Student: The target is a NUDIX domain-containing protein from Flavobacteriales: MKQMRFCPQCGNKSLRWDGEKKWDCPDCDFVLFHNCAAAVAVVVKCGEEILLTRRNQEPCKGKLDLAGGFSDPGESAEETCARELREELKLEAAPGDFKILCTMHNVYHYKGIDYNTLDIFFELNLAEKPDFTLAEEEIGEVLWLKKSEIKPEEIAFESQKKFFREYLAQ

The starting design is a 71-residue minibinder: QEYLTEEEFFELVQELMGGRFNPRQYNRMLELFEEYRDQFGIDVNKLTEDDAELFQNFLYSKRGGAFFFRR

Modelled complex:
């Protein structure tokens, strides 16, 4: 259900949802498509262990997540990876340090709205485990887990659960 | 009484967009508020709940709309 009623171009309370993919305004030429958002998820590795974070925000507060987030305008996916790791963990890495693994579809449900996302999975290998400074509003804790310790049911998002089921089967 | 303070207005916009913004999101909201004011001739002493709904749509309509949602 789409609740945008005011046209962000002309201000009239006439914006229409077509039931599927876009809003338009009958009073001006405004059109806005409800497109998929791009998001990144980063498999940060050190030796045999993978970094997971425990979410401290809805949706899925208390579940495990890969570091990452939505892309900003003007960013490549690798640039998003670098920015999100710096913001969430104060971990500095160059965009070129990230290796793409695969992509997955996800549905990100928040406050009654479903957002379709294209989730792009990356790998980052670290020589040593760093001391992390957490963005505590977003991340409650950091865990280093081996493949055998990862339980897909504890993972926050369906795309990441699917990713780990395939990854753990290797 | 019938108008929102700026503080109340930005808190309402954050609630409409799904909750409290982190500092980067908040600063971006403030930048876009200037554009919004200019485009619609908004008087900051007469902010209404309808203005907050329009501003939410304005924020969402920018190419960084998902920028304001947490993952």
């Amino acid at each position: 259900m789409k609740q945008m009623r005011f046209c962000p171009q002309c201000g009239n309370k006439s914006l229409r949802w077509d039931g599927e993919k876009k809003w338009d305004c009958p009073d001006c030429d405004f059109v806005l498509f409800h497109n998929c958002a791009a998001a990144v998820a980063v498999v940060v590795k050190c030796g045999e262990e993978i970094l997971l974070t425990r979410r401290n925000q809805e949706p899925c507060k208390g579940k495990l997540d890969l570091a990452g987030g939505f892309s900003d305008p003007g960013e490549s996916a690798e640039e998003t990876c670098a920015r999100e790791l710096r913001e969430e963990l104060k971990l500095e890495a160059a965009p070129g340090d990230f290796k793409i693994l695969c992509t997955m579809h996800n549905v990100y449900h928040y406050k009654g709205i479903d957002y379709n996302t294209l989730d792009i999975f990356f790998e980052l290998n670290l020589a040593e485990k760093p001391d992390f400074t957490l963005a505590e509003e977003e991340i409650g804790e950091v865990l280093w887990l081996k493949k055998s310790e990862i339980k897909p049911e504890e993972i926050a998002f369906e795309s990441q659960k699917k990713f780990f089921r395939e990854y753990l089967a290797q | 009484q019938e108008y929102l303070t700026e503080e109340e207005f930005f808190e309402l916009v954050q609630e409409l967009m799904g909750g409290r913004f982190n500092p980067r999101q908040y600063n971006r909201m403030l930048e876009l508020f200037e554009e919004y004011r200019d485009q619609f001739g908004i008087d900051v002493n007469k902010l209404t709940e309808d203005d907050a709904e329009l501003f939410q749509n304005f924020l969402y309509s920018k190419r960084g709309g998902a920028f304001f949602f947490r993952r």

How does it sit?

Tutor: All structures and binding outcomes here are computed, not measured. The binder's third helix lies across target M4, F6 and P8. From its second helix, F40 rests on the target's P8–G11 loop, and R24 forms salt bridges with target D72 and E87. Its tail reaches target F70 and Y115.

Student: Binder D50 touches target F6, and tail residue A66 touches target F70. What is the predicted consequence of D50M with A66K?

Tutor: Decline, and a large one. No reliable pose emerges. A long, charged lysine may fit poorly against an aromatic ring, but either replacement could be responsible.

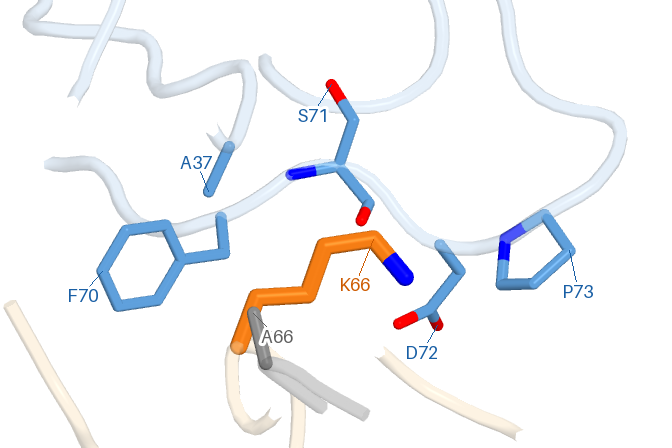
A66K is shown near target F70 and D72, with the old side chain gray, the new one orange and target residues blue. Throughout, dashed lines are the polar contacts of just the one model drawn; the text follows the consensus of the predictions, so the two can differ.

Student: In helix three, Y60 touches target M4, W23 and L32 and hydrogen-bonds to target H34, while S61 meets target P8 and F30. Could Y60V with S61F cost some predicted grip?

Tutor: No, the modelled grip stays about as before. V60 loses steady contact, while F61 keeps serine's partners, and binder R63 takes over from R24 in pairing with target D72. The added ring may offset the lost one.

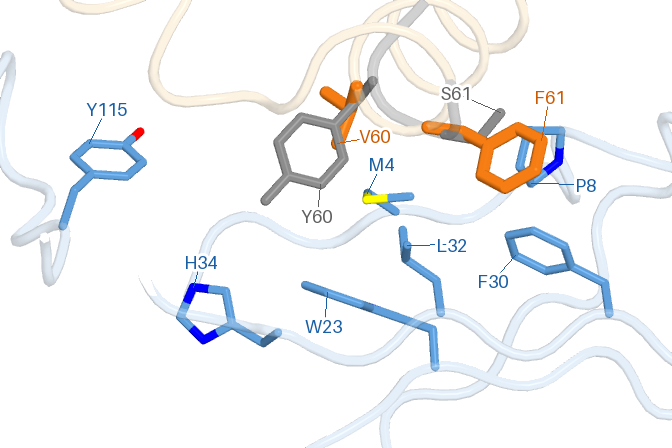
Y60V and S61F are shown with target P8, W23, F30 and H34.

Student: Loop residue G18 makes a backbone hydrogen bond to target Y110, and F40 covers target P8–G11. Is G18V with F40R expected to improve binding, or is it a liability?

Tutor: It's a severe predicted liability, leaving no convincing pose. Valine may restrict a backbone that needs glycine's freedom, or arginine may be a poor substitute for a nonpolar ring.

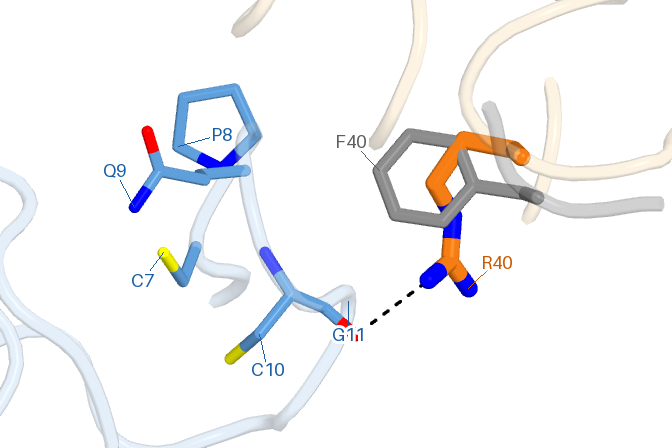
F40R is shown beside target C7 through G11.

Student: L54, in helix three, contacts target F6 and G11, and F69, in the tail, contacts target Y115. Is predicted binding diminished by L54D with F69L?

Tutor: Yes, greatly diminished in the model, which cannot place the binder with confidence. Burying aspartate's charge against target F6 is a plausible cause, though this pair alone cannot show that.

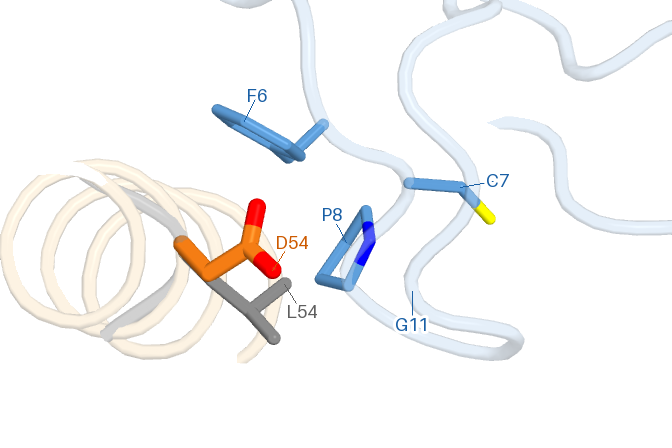
L54D is laid onto the earlier design's pose near target F6 and G11.

Student: R24 pairs with target D72 and E87, close to the like-charged target R83, and F69 touches target Y115. What verdict describes the prediction for R24G with F69Q?

Tutor: Decline. G24 has no lasting contact and binder R70 lets go of target Q57, although Q69 still meets target Y115. The lost salt bridges probably matter, and glycine may also destabilize the helix.

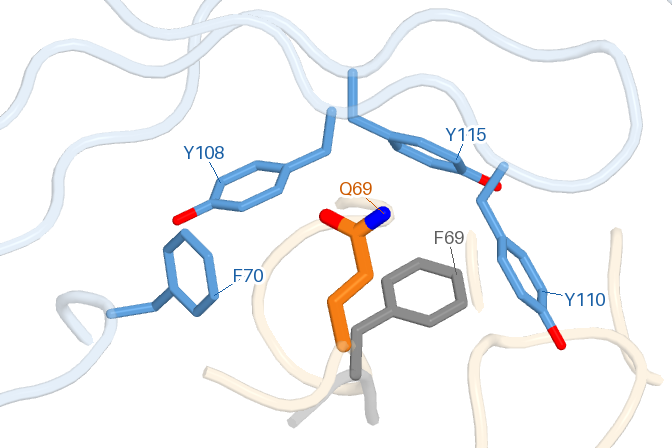
F69Q is shown among target F70, Y108, Y110 and Y115.

Student: A66 touches target F70, while R70 hydrogen-bonds to target Q57 and, through its backbone, target Y108. Could A66S with R70H loosen the modelled grip?

Tutor: No, the predicted grip hardly changes. S66 retains target F70, and H70 bonds to target Q57 but no longer to target Y108. Serine is still small and histidine still polar, which may suffice.

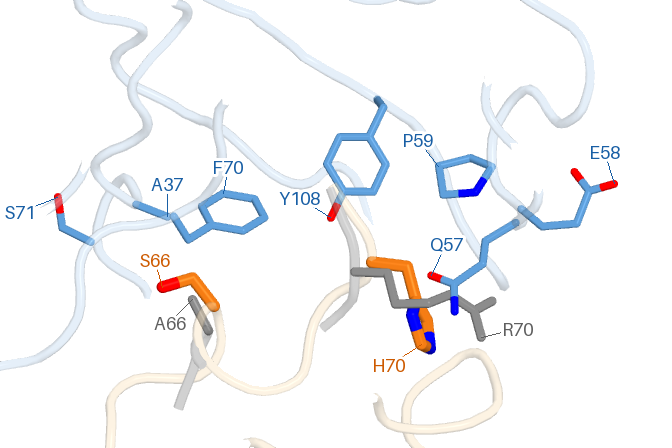
R70H and A66S are shown with target Q57, F70 and Y108.

Student: G18 bonds to target Y110, and F40 lies on target P8–G11. Does G18W with F40Y improve computed binding, or is it a liability?

Tutor: It's a major computed liability, with no dependable pose. Tryptophan could crowd the binder's loop, or tyrosine's hydroxyl could lack room against the target's.

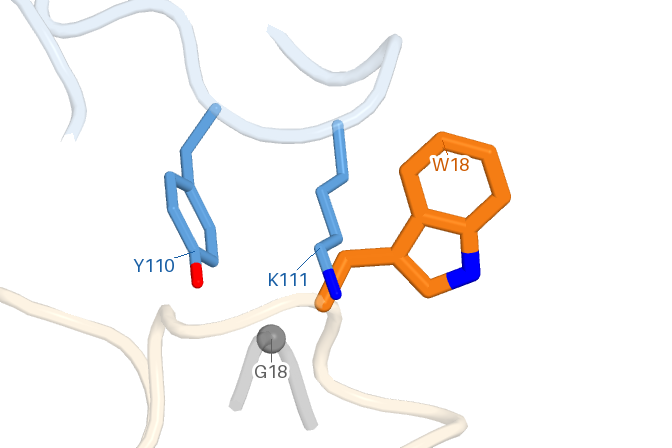
G18W is laid onto the earlier design's pose near target Y110 and K111.

Student: E15, in helix one, grazes target K111, and F69 meets target Y115. Is predicted binding diminished by E15D with F69L?

Tutor: No, it is essentially undiminished in the model. D15 still grazes target K111, and L69 contacts target F70, Y108 and Y115. Since leucine is tolerated here, L54D is the likelier cause of the earlier collapse with F69L.

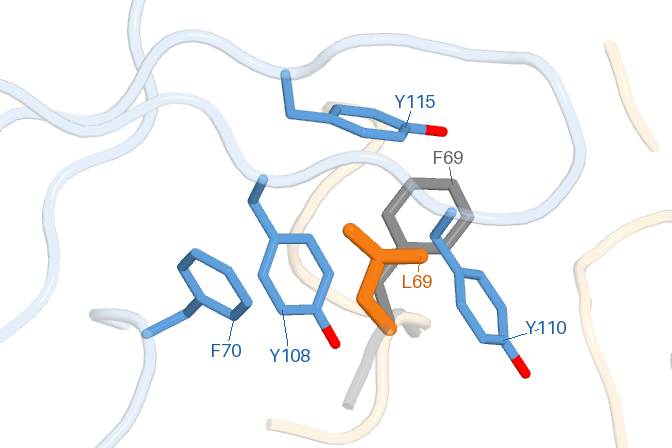
F69L is shown among target F70, Y108, Y110 and Y115.

Student: A66 and F69 rest on target F70 and Y115, respectively. What binding consequence is predicted for A66I with F69I?

Tutor: None, essentially. I66 adds target A37 and Y115, I69 adds target Y110, and binder R70 loses packing against target Q57. This aromatic patch seems to accept various nonpolar shapes without rewarding them.

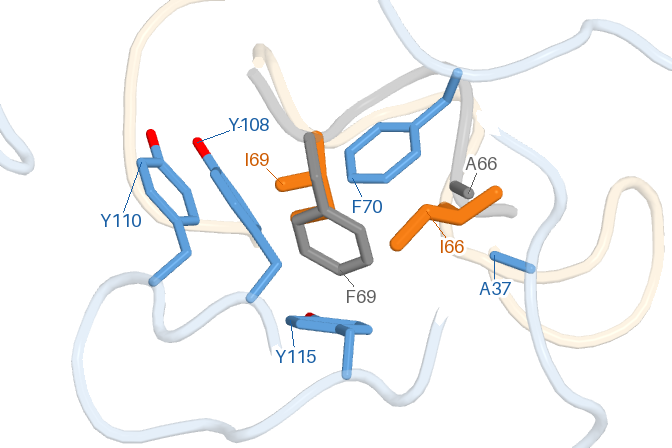
F69I and A66I are shown with target A37, F70, Y110 and Y115.

Student: S61 touches target P8 and F30, while G65, just past helix three, has no steady partner. Could S61A with G65F cost some predicted grip?

Tutor: No, the predicted grip tightens, and this variant replaces the start as the running best. A61 keeps the same partners, while F65 reaches target H34, A37 and Y115. Binder N57, R63 and F69 also gain contacts. The ring probably covers unused surface, and alanine favors helices, but their contributions aren't separated.

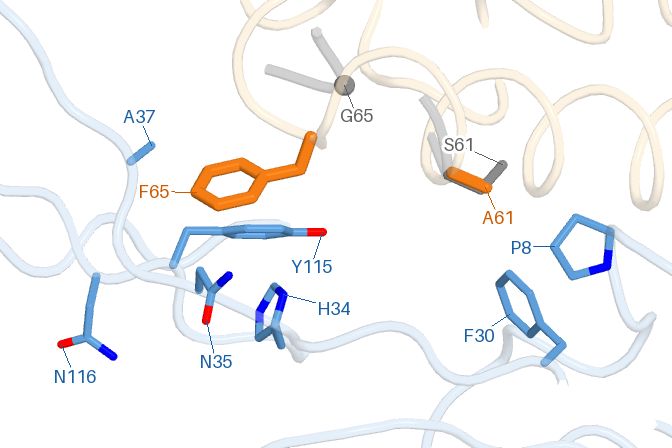
S61A and G65F are shown with target P8, F30, H34, A37 and Y115.

Student: In this running best, F40 touches target Q9, C10 and G11, and A66 touches target F70. Is F40Y with A66L a predicted improvement or a liability?

Tutor: It's a large predicted liability, and the binder has no trustworthy placement. Both variants containing F40Y fare this way, suggesting the hydroxyl fits badly, although neither tests it alone.

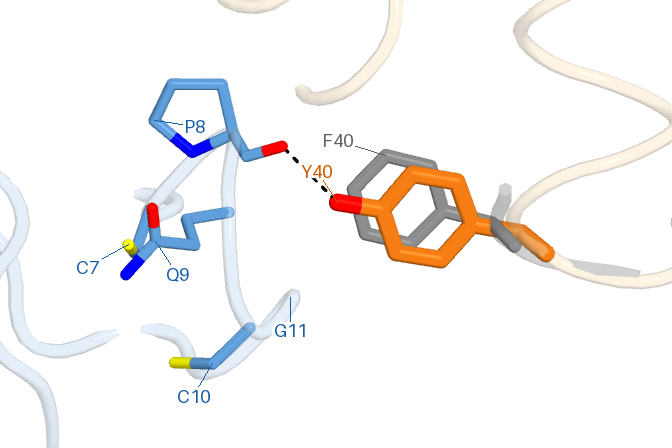
F40Y is shown beside target C7 through G11.

Student: Y60 now rests on target M4, and F69 on target F70, Y108, Y110 and Y115. Is modelled binding diminished by Y60I with F69I?

Tutor: No, it is predicted to stay about level. I60 only brushes target L32, I69 keeps the same aromatic partners, and binder F65 trades target A37 for target W23. Neither replaced position seems to need a ring.

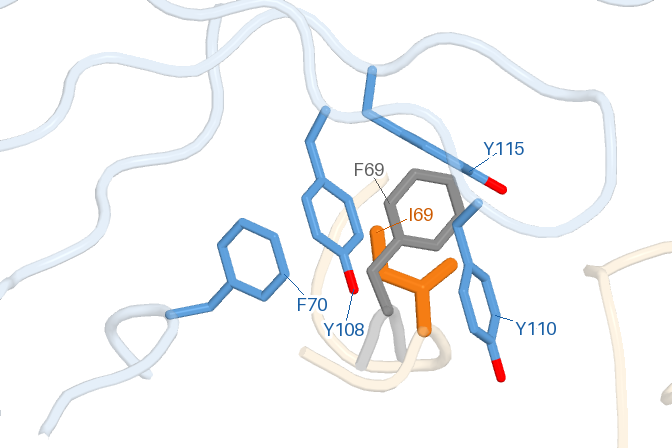
F69I is shown among target F70, Y108, Y110 and Y115.

Student: F40 contacts target Q9 through G11, and R63, in helix three, contacts target P73. What is the prediction for F40I with R63Y?

Tutor: Decline. Y63 keeps target P73, but I40 and binder Q39 both lose target Q9, and binder N57 loses target P8. Branched isoleucine may support this target loop less well than a flat ring, though R63Y could contribute.

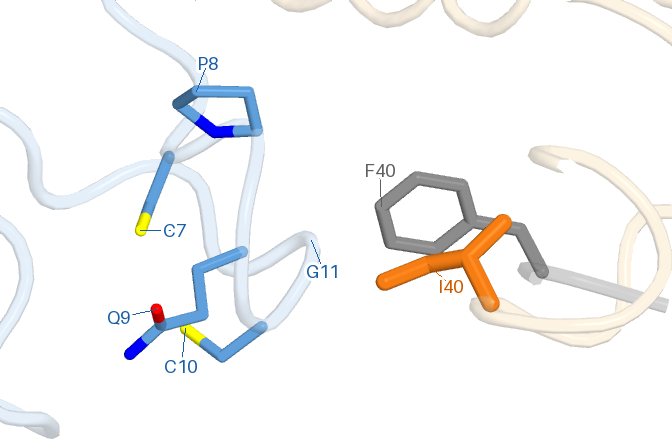
F40I is shown beside target C7 through G11.

Student: Q39, in helix two, hydrogen-bonds to the backbone of target Q9, and A61 meets target P8 and F30. Could Q39N with A61M cost some computed grip?

Tutor: Yes, the computed grip loosens. N39 loses the bond, while M61 keeps alanine's partners. An earlier variant tolerates phenylalanine at binder position 61, so asparagine's shorter reach is the likelier explanation.

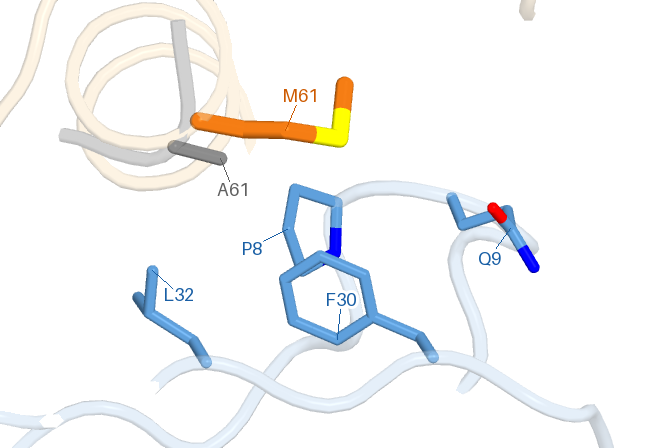
A61M is shown with target P8, Q9, F30 and L32.

Student: Loop residue N22 skims target E138, and tail residue F68 has no steady partner. Does N22S with F68G improve predicted binding, or is it a liability?

Tutor: It improves predicted binding and becomes the running best. Neither new residue gains a contact. Elsewhere, binder G19 makes a backbone hydrogen bond to target Y110, F65 exchanges target A37 for target W23 and L32, and F67 leaves target D72. Glycine may let the tail settle differently, but the contacts don't establish why the pair helps.

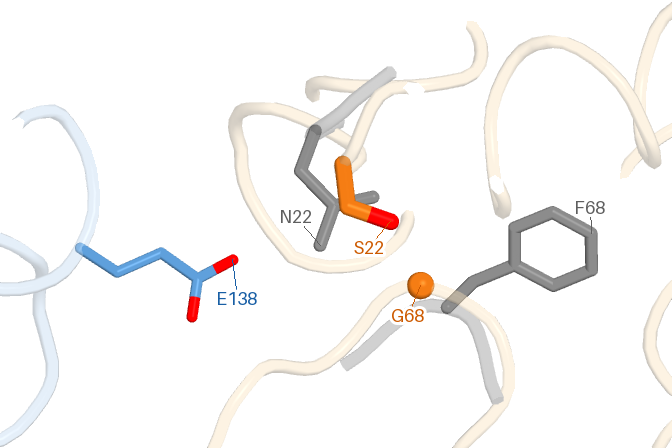
N22S and F68G are shown with target E138.

Student: L30 and L59, in helices two and three, make no regular target contact. Is modelled binding diminished by L30V with L59I?

Tutor: No, predicted binding is about the same. Neither new residue engages the target, though binder R70 gains contact with target Q57. These conservative replacements probably leave the binding face intact.

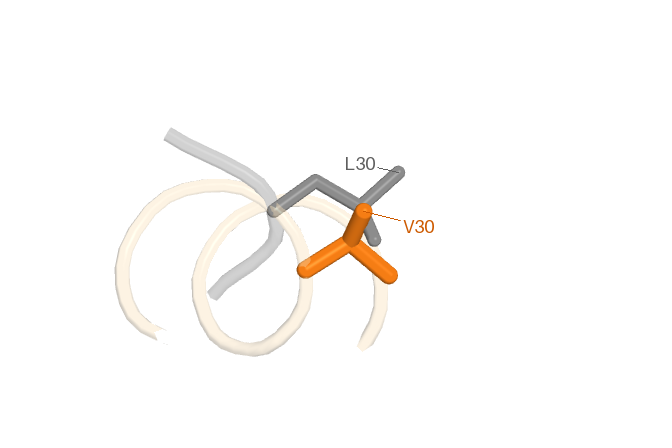
L30V is shown with no target residue close enough to draw.

Student: A66 touches target F70, and F69 touches target F70, Y108, Y110 and Y115. What consequence is predicted for A66S with F69L?

Tutor: None to speak of. S66 keeps its partner, and L69 loses only target Y110. Binder R70 gains a hydrogen bond to target Q57, while binder Y60 leaves target M4. Leucine apparently covers enough of the patch.

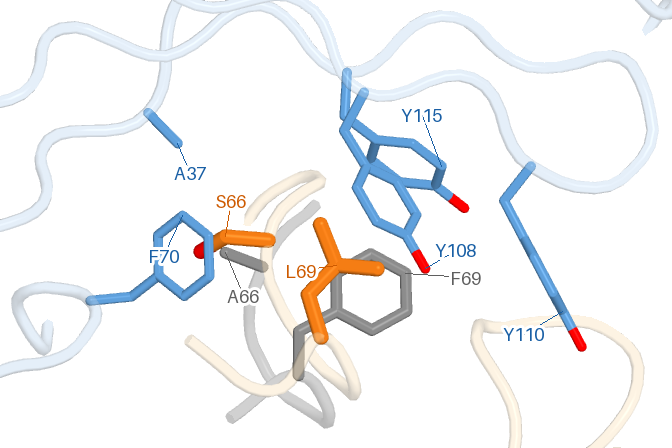
F69L and A66S are shown with target F70, Y108, Y110 and Y115.

Student: Which design is best overall?

Tutor: The one carrying S61A, G65F, N22S and F68G, which has a confident modelled interface and is predicted to bind far better than the start: QEYLTEEEFFELVQELMGGRFSPRQYNRMLELFEEYRDQFGIDVNKLTEDDAELFQNFLYAKRGFAFGFRR

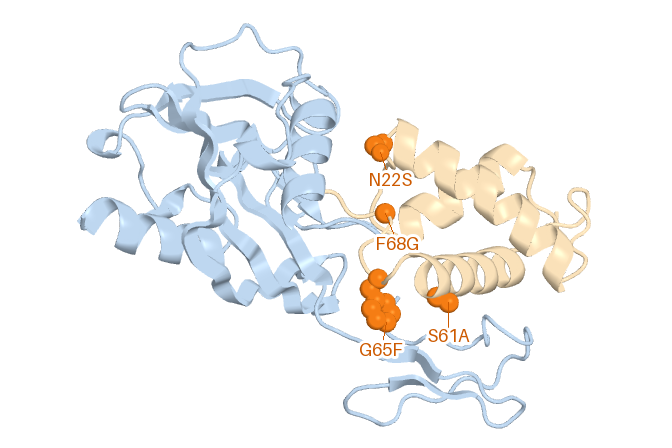
The whole final complex is shown with the target pale blue, the binder pale orange and side chains that differ from the start as orange spheres.

Student: What does this target want from a binder?

Tutor: The predictions favor nonpolar cover for the target's N-terminal loop, from binder F40, L54 and A61, with Q39 and N57 hydrogen-bonding to that loop's backbone. They also favor a ring at binder position 65 against target M4, W23, L32 and H34, and a positive R24 facing target D72 and E87. Small S22 and G68 help as a pair, while binder position 69 accepts phenylalanine, leucine or isoleucine against the target's aromatic patch.

Because the replacements come in pairs, individual blame is an inference. Still, the predictions argue against replacing binder F40, even with tyrosine, charging positions 54 or 66, enlarging G18, shortening Q39 or removing R24's side chain.